# Mutating a nanobody against an ASCH domain protein

The target is an ASCH domain-containing protein from a Clostridiales bacterium: MVHEMKLNDRAMDNISIGVKKFELRLFDEKRAKIKLNDYIIFKSLSESSRTLKVKVLGLLHYNSFEDLFNDVDYNLCGPADSLNAKLERLHNIYPINEELKYGILAIRIEPI

The starting binder is a 126-residue nanobody (VHH): QVQLVESGGGLVQAGGSLRLSCAVSGRGISTGVLGWFRQAPGKEREFVAGILWRSGRSYVADSAKGRFTISRDNAKNSVYLQMDSLKPEDTALYYCAARVLVPGSGPTYGYLEWYWGQGTQVTVSS

This is the structural model for those sequences.
């Protein structure tokens, strides 16, 4: 099955060069449909004609980003200056009430 | 595999306070979400407050914001709901709940599962 998602250009670049191995999302209803060996087409937020196709190699469930980063190197989720910098950015993107409501999905991906 | 035992419910006058306690045990609590839900007669169960066990980050529902505080005590394996400025509409059966990761093989899968206590009655008289 193929899923479509939007992604910023920096994250798309980092996936393409192999630095970013995991995409992080809330485990909402849309993400609940993703299965192992499915495909994702990322579409650029700034240029809708720019796309990147990846294969889903893993689906990791966590209650929080803090718990995720105890198991997964945060740099594999997109480079950051520190763990605290990474968490601060994610907490600004995903409010605590939604993190508590949905939990976290870390999607292990590989470009095709 | 997760056990939750609530206490601290009772009858209280409007404007009063109660402190609910939940003793938690079982595998996976250290990475769990712990929280309180309530159900009044004839209504659906609703979220009241939640806390991430590891970090202590928490959220209180809008209906209780400013009046209720959630906390946890790692040493006592307990979660608390401090309820102040109680109103008759707070009358409900209060449940302690935990969402815990049930592991699959390796880091490639697993799922989150909710566990529930028996509930403790809170009754606020006018």

Numbering runs sequentially along each chain rather than following an antibody scheme. All structures and outcomes here are computed predictions, untested by experiment.

The site on the target comprises a strand (Leu59, His61, Tyr62), a loop (Asn63, Ser64) and helical residues including Asp67, His91 and Ile96 to Tyr102. The binder's CDR1 sits by the loop, CDR2 faces the helices, and CDR3 follows the strand and reaches the loop. Each design mutates the current lead, which is initially the starting sequence.

## Around the target's Asn63 loop

With R57K, R99P and T108N, predicted binding deteriorates sharply. No reliable complex emerges, so only the old contacts offer clues. Binder Arg57 forms a salt bridge with target Glu99, while binder Arg99 hydrogen-bonds to target Asn63 and the backbone of Leu100 and Lys101. Proline cannot supply those bonds, though any of the mutations could contribute.

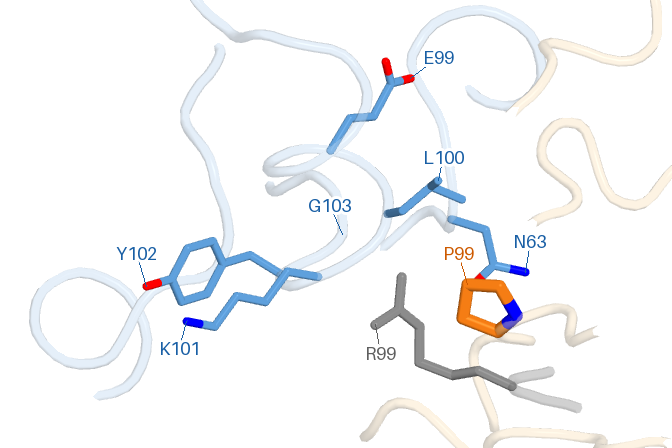
R99P near target Asn63, Leu100 and Lys101, with the old side chain gray, the new one orange and target residues blue. The close-ups each come from a single predicted structure, whose polar contacts are dashed; the description keeps to bonds found in a majority of the models.

Once T31S, L52F and G110F are in the sequence, affinity is expected to be higher. Binder Ser31 keeps threonine's contacts with target Asn63 and Asp67. Binder Phe52 retains target Ser64 and Leu100 and extends to Ile96 and Glu99, while Phe110 gives up glycine's backbone hydrogen bond to target His61. A larger ring covering a partly hydrophobic patch is a plausible explanation, but this design cannot separate the effects. All three mutations carry into the new lead.

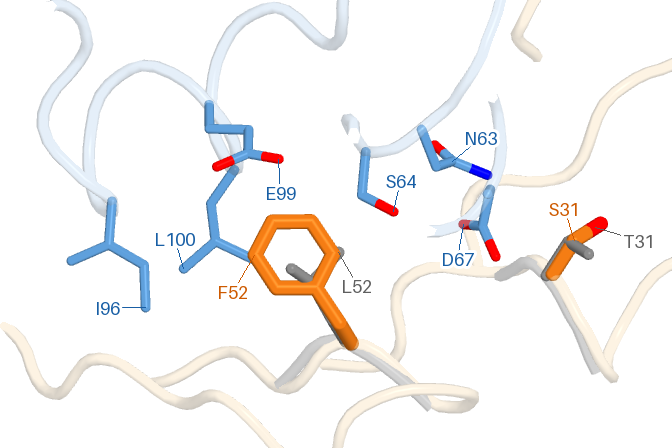
L52F and T31S beside target Asn63, Ser64, Asp67, Ile96 and Leu100.

## CDR2 and the target's helices

The R57S variant is predicted to bind far worse. In the current lead, binder Arg57 forms salt bridges with target Glu66 and Glu99, hydrogen-bonds to His91 and lies against Ile96. Serine only grazes target Ile96 and Leu100, and binder residues 31, 54 and 55 lose contacts too. This single mutation suggests that a long, positive side chain holds CDR2 against the acidic surface.

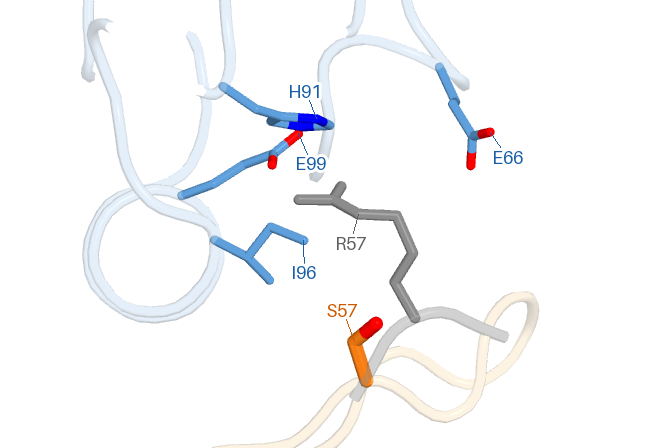
R57S among target Glu66, His91, Ile96 and Glu99.

In the R54K, V100R and L112H variant, the modelled interaction is greatly weakened. Binder Lys54 keeps the charge but loses arginine's salt bridge to target Asp67, and binder Arg100 finds no lasting partner. Binder His112 leaves leucine's spot at target Tyr62 for Phe27 and Tyr102, bonding to the latter's backbone. The binder appears to shift, and its new contacts apparently do not compensate.

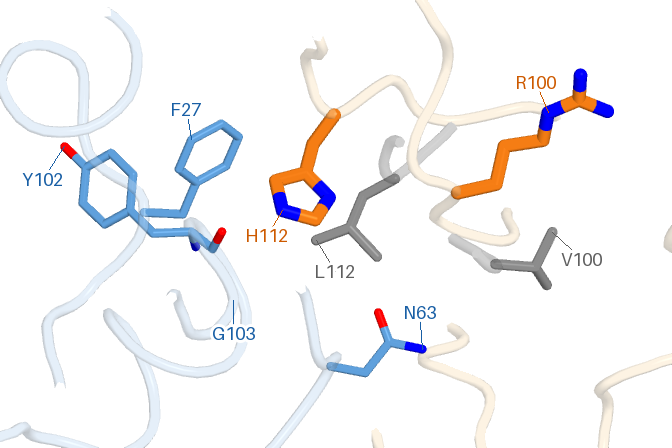
L112H and V100R near target Phe27, Asn63 and Tyr102, with the old binder overlaid on the new pose.

Predicted binding after F52L, R54Q and S58Y falls steeply, and the binder has no dependable placement. The mutations remove its Phe52 ring and the charge that pairs its Arg54 with target Asp67. They also add bulk at Ser58, which only brushes target Ile96. The blame cannot be divided from this result.

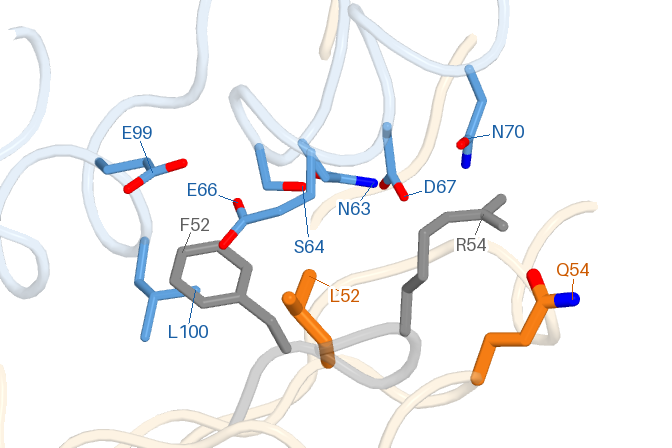
F52L and R54Q near target Ser64, Asp67, Asn70 and Leu100.

With V33G, R57F and T108G in place, expected affinity is much lower, with no credible complex. Glycine removes the binder's Val33 side chain from target Asn63 and Leu100, and phenylalanine cannot reproduce Arg57's salt bridges. Binder Thr108 has no stable contact to lose, so the other two are likelier causes.

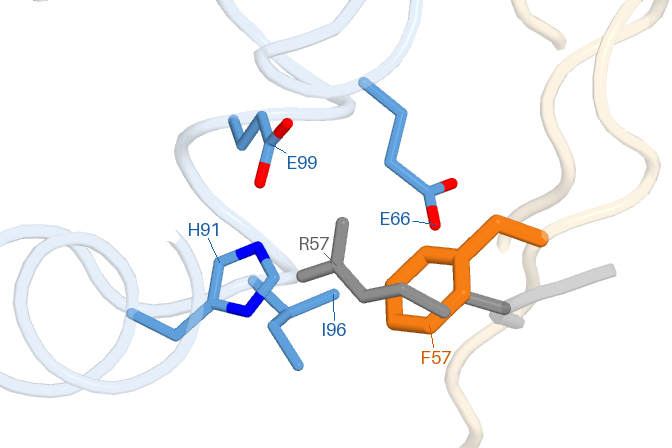
R57F facing target Glu66, His91, Ile96 and Glu99.

The variant with F52L alone is predicted to bind much worse, and the model cannot place it reliably. Leucine presumably covers less of target Ile96, Glu99 and Leu100 than the ring does. Yet the starting binder docks with Leu52, so the penalty seems to depend on the accompanying Ser31 or Phe110. Undoing one mutation need not restore the earlier behaviour.

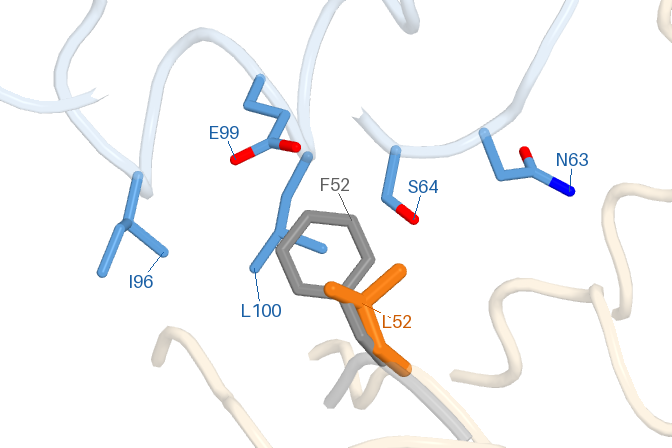
F52L beside target Asn63, Ser64, Ile96, Glu99 and Leu100.

## Where the three CDRs meet

In the L101Y variant, the computed interaction is weakened. Binder Leu101 rests against target His61, whereas tyrosine reaches Tyr62 and hydrogen-bonds to Asp67 and the Asn63 backbone. Meanwhile, binder Ser31, Arg54 and Ser55 lose their packing against target Asp67, Asn70 and Glu66, respectively. The larger side chain may win its bonds by displacing CDR1 and CDR2.

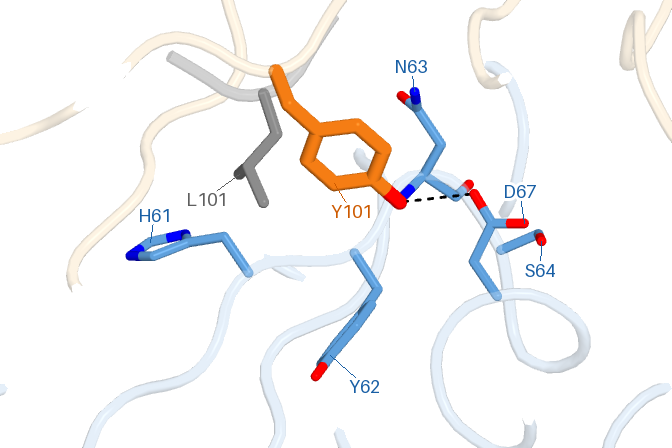
L101Y near target His61, Tyr62, Asn63 and Asp67.

Modelled binding after I51V, R54Y and V100H deteriorates badly, leaving no trustworthy pose. Binder Ile51 and Val100 have only marginal contacts, so losing the salt bridge from Arg54 to target Asp67 is the most visible suspect, although it is not isolated.

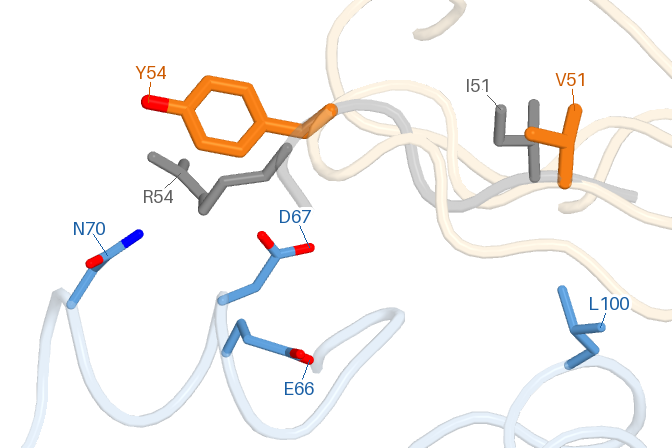
R54Y and I51V near target Glu66, Asp67, Asn70 and Leu100.

Once G32L, R99F and F110W are introduced, predicted affinity is far lower and the docking is unresolved. Phenylalanine cannot replace the hydrogen bonds of binder Arg99's side chain. The other mutations add bulk where the binder skims target Asn63 and His61, which might also cause crowding.

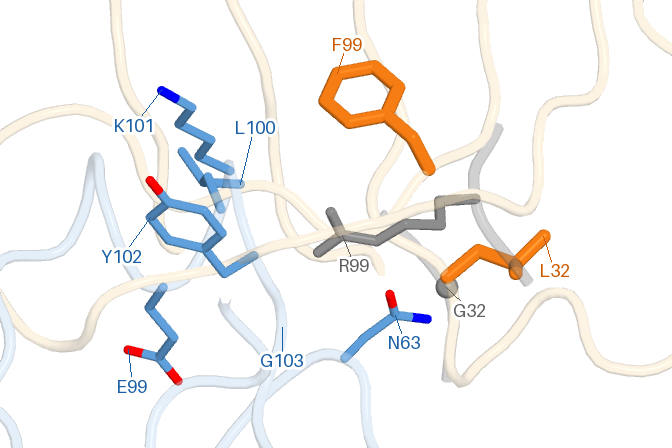
R99F and G32L near target Asn63, Leu100 and Lys101, with the variant overlaid on the earlier design's pose.

The G32A variant is predicted to bind better. Like glycine, binder Ala32 only brushes target Asn63, so the contacts do not explain the gain. Alanine restricts the backbone more and may steady CDR1. This design becomes the current lead.

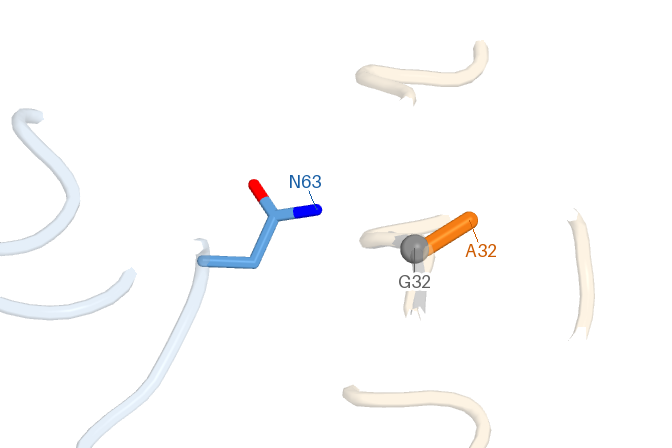
G32A next to target Asn63.

## The surface around target Leu100

In the F52I, R99I and L101I variant, the predicted interaction is severely weakened, with no convincing complex. The binder loses both its Phe52 ring and Arg99's polar side chain. Isoleucine at 101 also changes the shape presented to target His61 and Tyr62. Each is a possible cause.

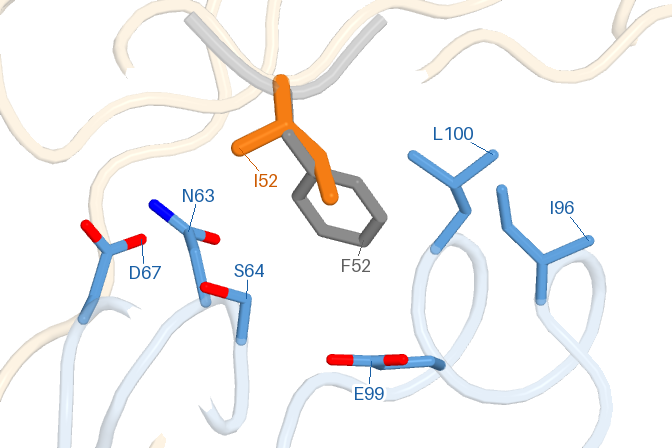
F52I near target Ser64, Ile96, Glu99 and Leu100, with the variant overlaid on the earlier design's pose.

Computed binding after F52R alone drops steeply, and no pose is reliable. Although target Glu66, Asp67 and Glu99 are nearby, binder Phe52 also covers target Ile96 and Leu100. A flexible, charged chain probably suits that nonpolar surface poorly.

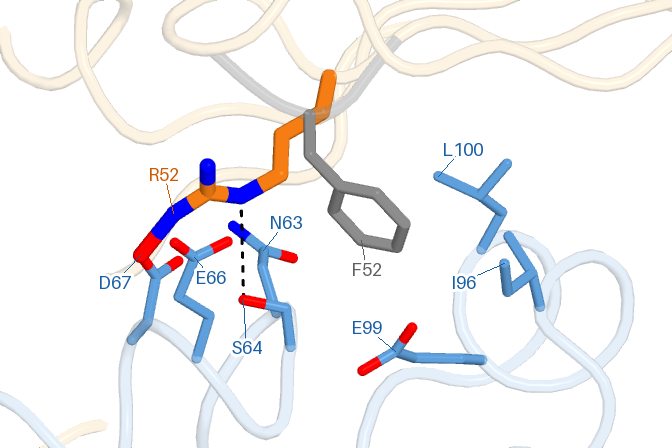
F52R among target Glu66, Asp67, Ile96, Glu99 and Leu100.

With S31T, S55I and R99N, affinity is expected to be much lower, and the binder's position is uncertain. Asparagine can hydrogen-bond but is probably too short to span target Asn63 and the Leu100 and Lys101 backbone as binder Arg99 does. Isoleucine at 55 puts a hydrophobic group by target Glu66, and Thr31 adds a methyl near target Asp67. None is tested separately.

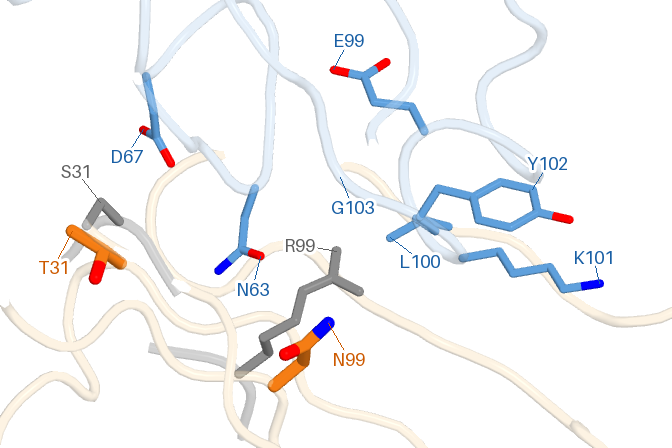
R99N and S31T near target Asn63, Asp67, Leu100 and Lys101.

## The target's strand and adjoining loop

The G28D, P107G and Y109R variant is predicted to bind better. In the current lead, binder Tyr109 only grazes target Leu59, whereas arginine lies against it and hydrogen-bonds to His61. That suits a side chain with a nonpolar stem and a polar tip. Binder positions 28 and 107 make no lasting contact before or after, but could alter loop shape, so the credit remains shared. All three carry forward.

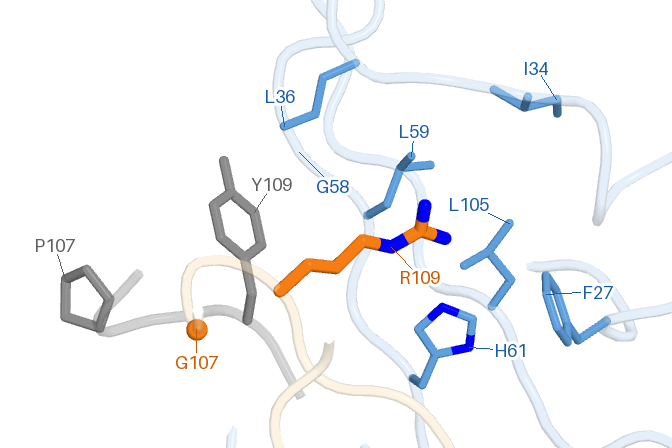
Y109R and P107G near target Leu36, Leu59 and His61.

In the F52L, R54S and R109Y variant, the modelled interaction is drastically weakened, with no dependable docking. The binder gives up its Phe52 ring, the Arg54 charge facing target Asp67 and the Arg109 group bonding to target His61. The earlier result for F52L alone suggests it could suffice.

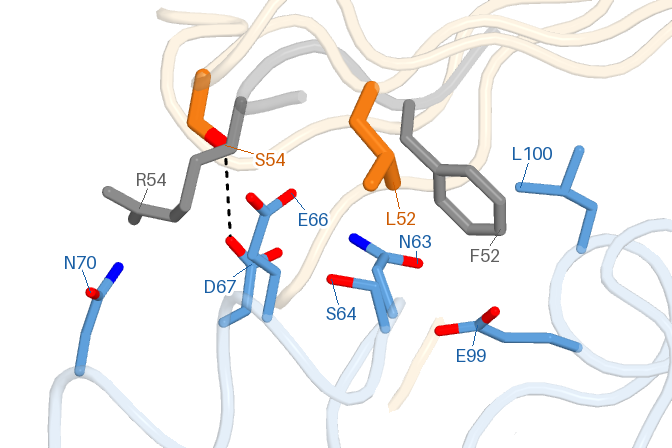
F52L and R54S near target Ser64, Glu66, Asp67, Asn70 and Leu100.

Predicted binding after S31T, F52L and R99K deteriorates greatly, again without a reliable complex. Lysine keeps binder Arg99's charge but lacks the broad guanidinium group suited to bonding several acceptors at once. With F52L and S31T also present, this does not show whether lysine alone is tolerated.

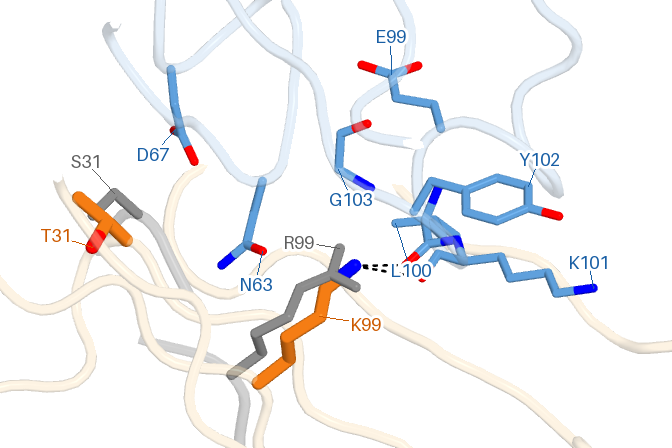
R99K and S31T near target Asn63, Asp67, Leu100 and Lys101.

## The interface as a whole

The best design carries G28D, T31S, G32A, L52F, P107G, Y109R and G110F. It has a confidently modelled interface and is predicted to bind far better than the start: QVQLVESGGGLVQAGGSLRLSCAVSGRDISSAVLGWFRQAPGKEREFVAGIFWRSGRSYVADSAKGRFTISRDNAKNSVYLQMDSLKPEDTALYYCAARVLVPGSGGTRFYLEWYWGQGTQVTVSS

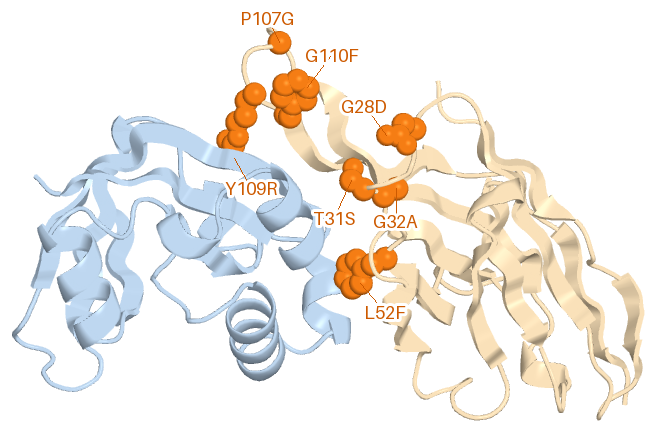
The final complex, with the target pale blue, the binder pale orange and side chains that differ from the start as orange spheres.

The predictions favor an aromatic ring at binder position 52, over target Ile96 and Leu100, with binder Val33 and Tyr59 sharing that patch. They also favor arginine at binder position 57, reaching target Glu66, His91 and Glu99. Single mutations support both Phe52 and Arg57.

Evidence from combined mutations favors binder Arg54 opposite target Asp67, Arg99 for target Asn63 and the nearby backbone, and Arg109 along target Leu59 and His61. Near the target's Asn63 loop, the predictions prefer modest side chains on the binder: Ser31, Ala32 and Leu101.

On this evidence, avoid shrinking or charging binder position 52, replacing the anchoring arginines, or adding bulk such as Tyr101 that gains local bonds while neighbouring contacts are lost.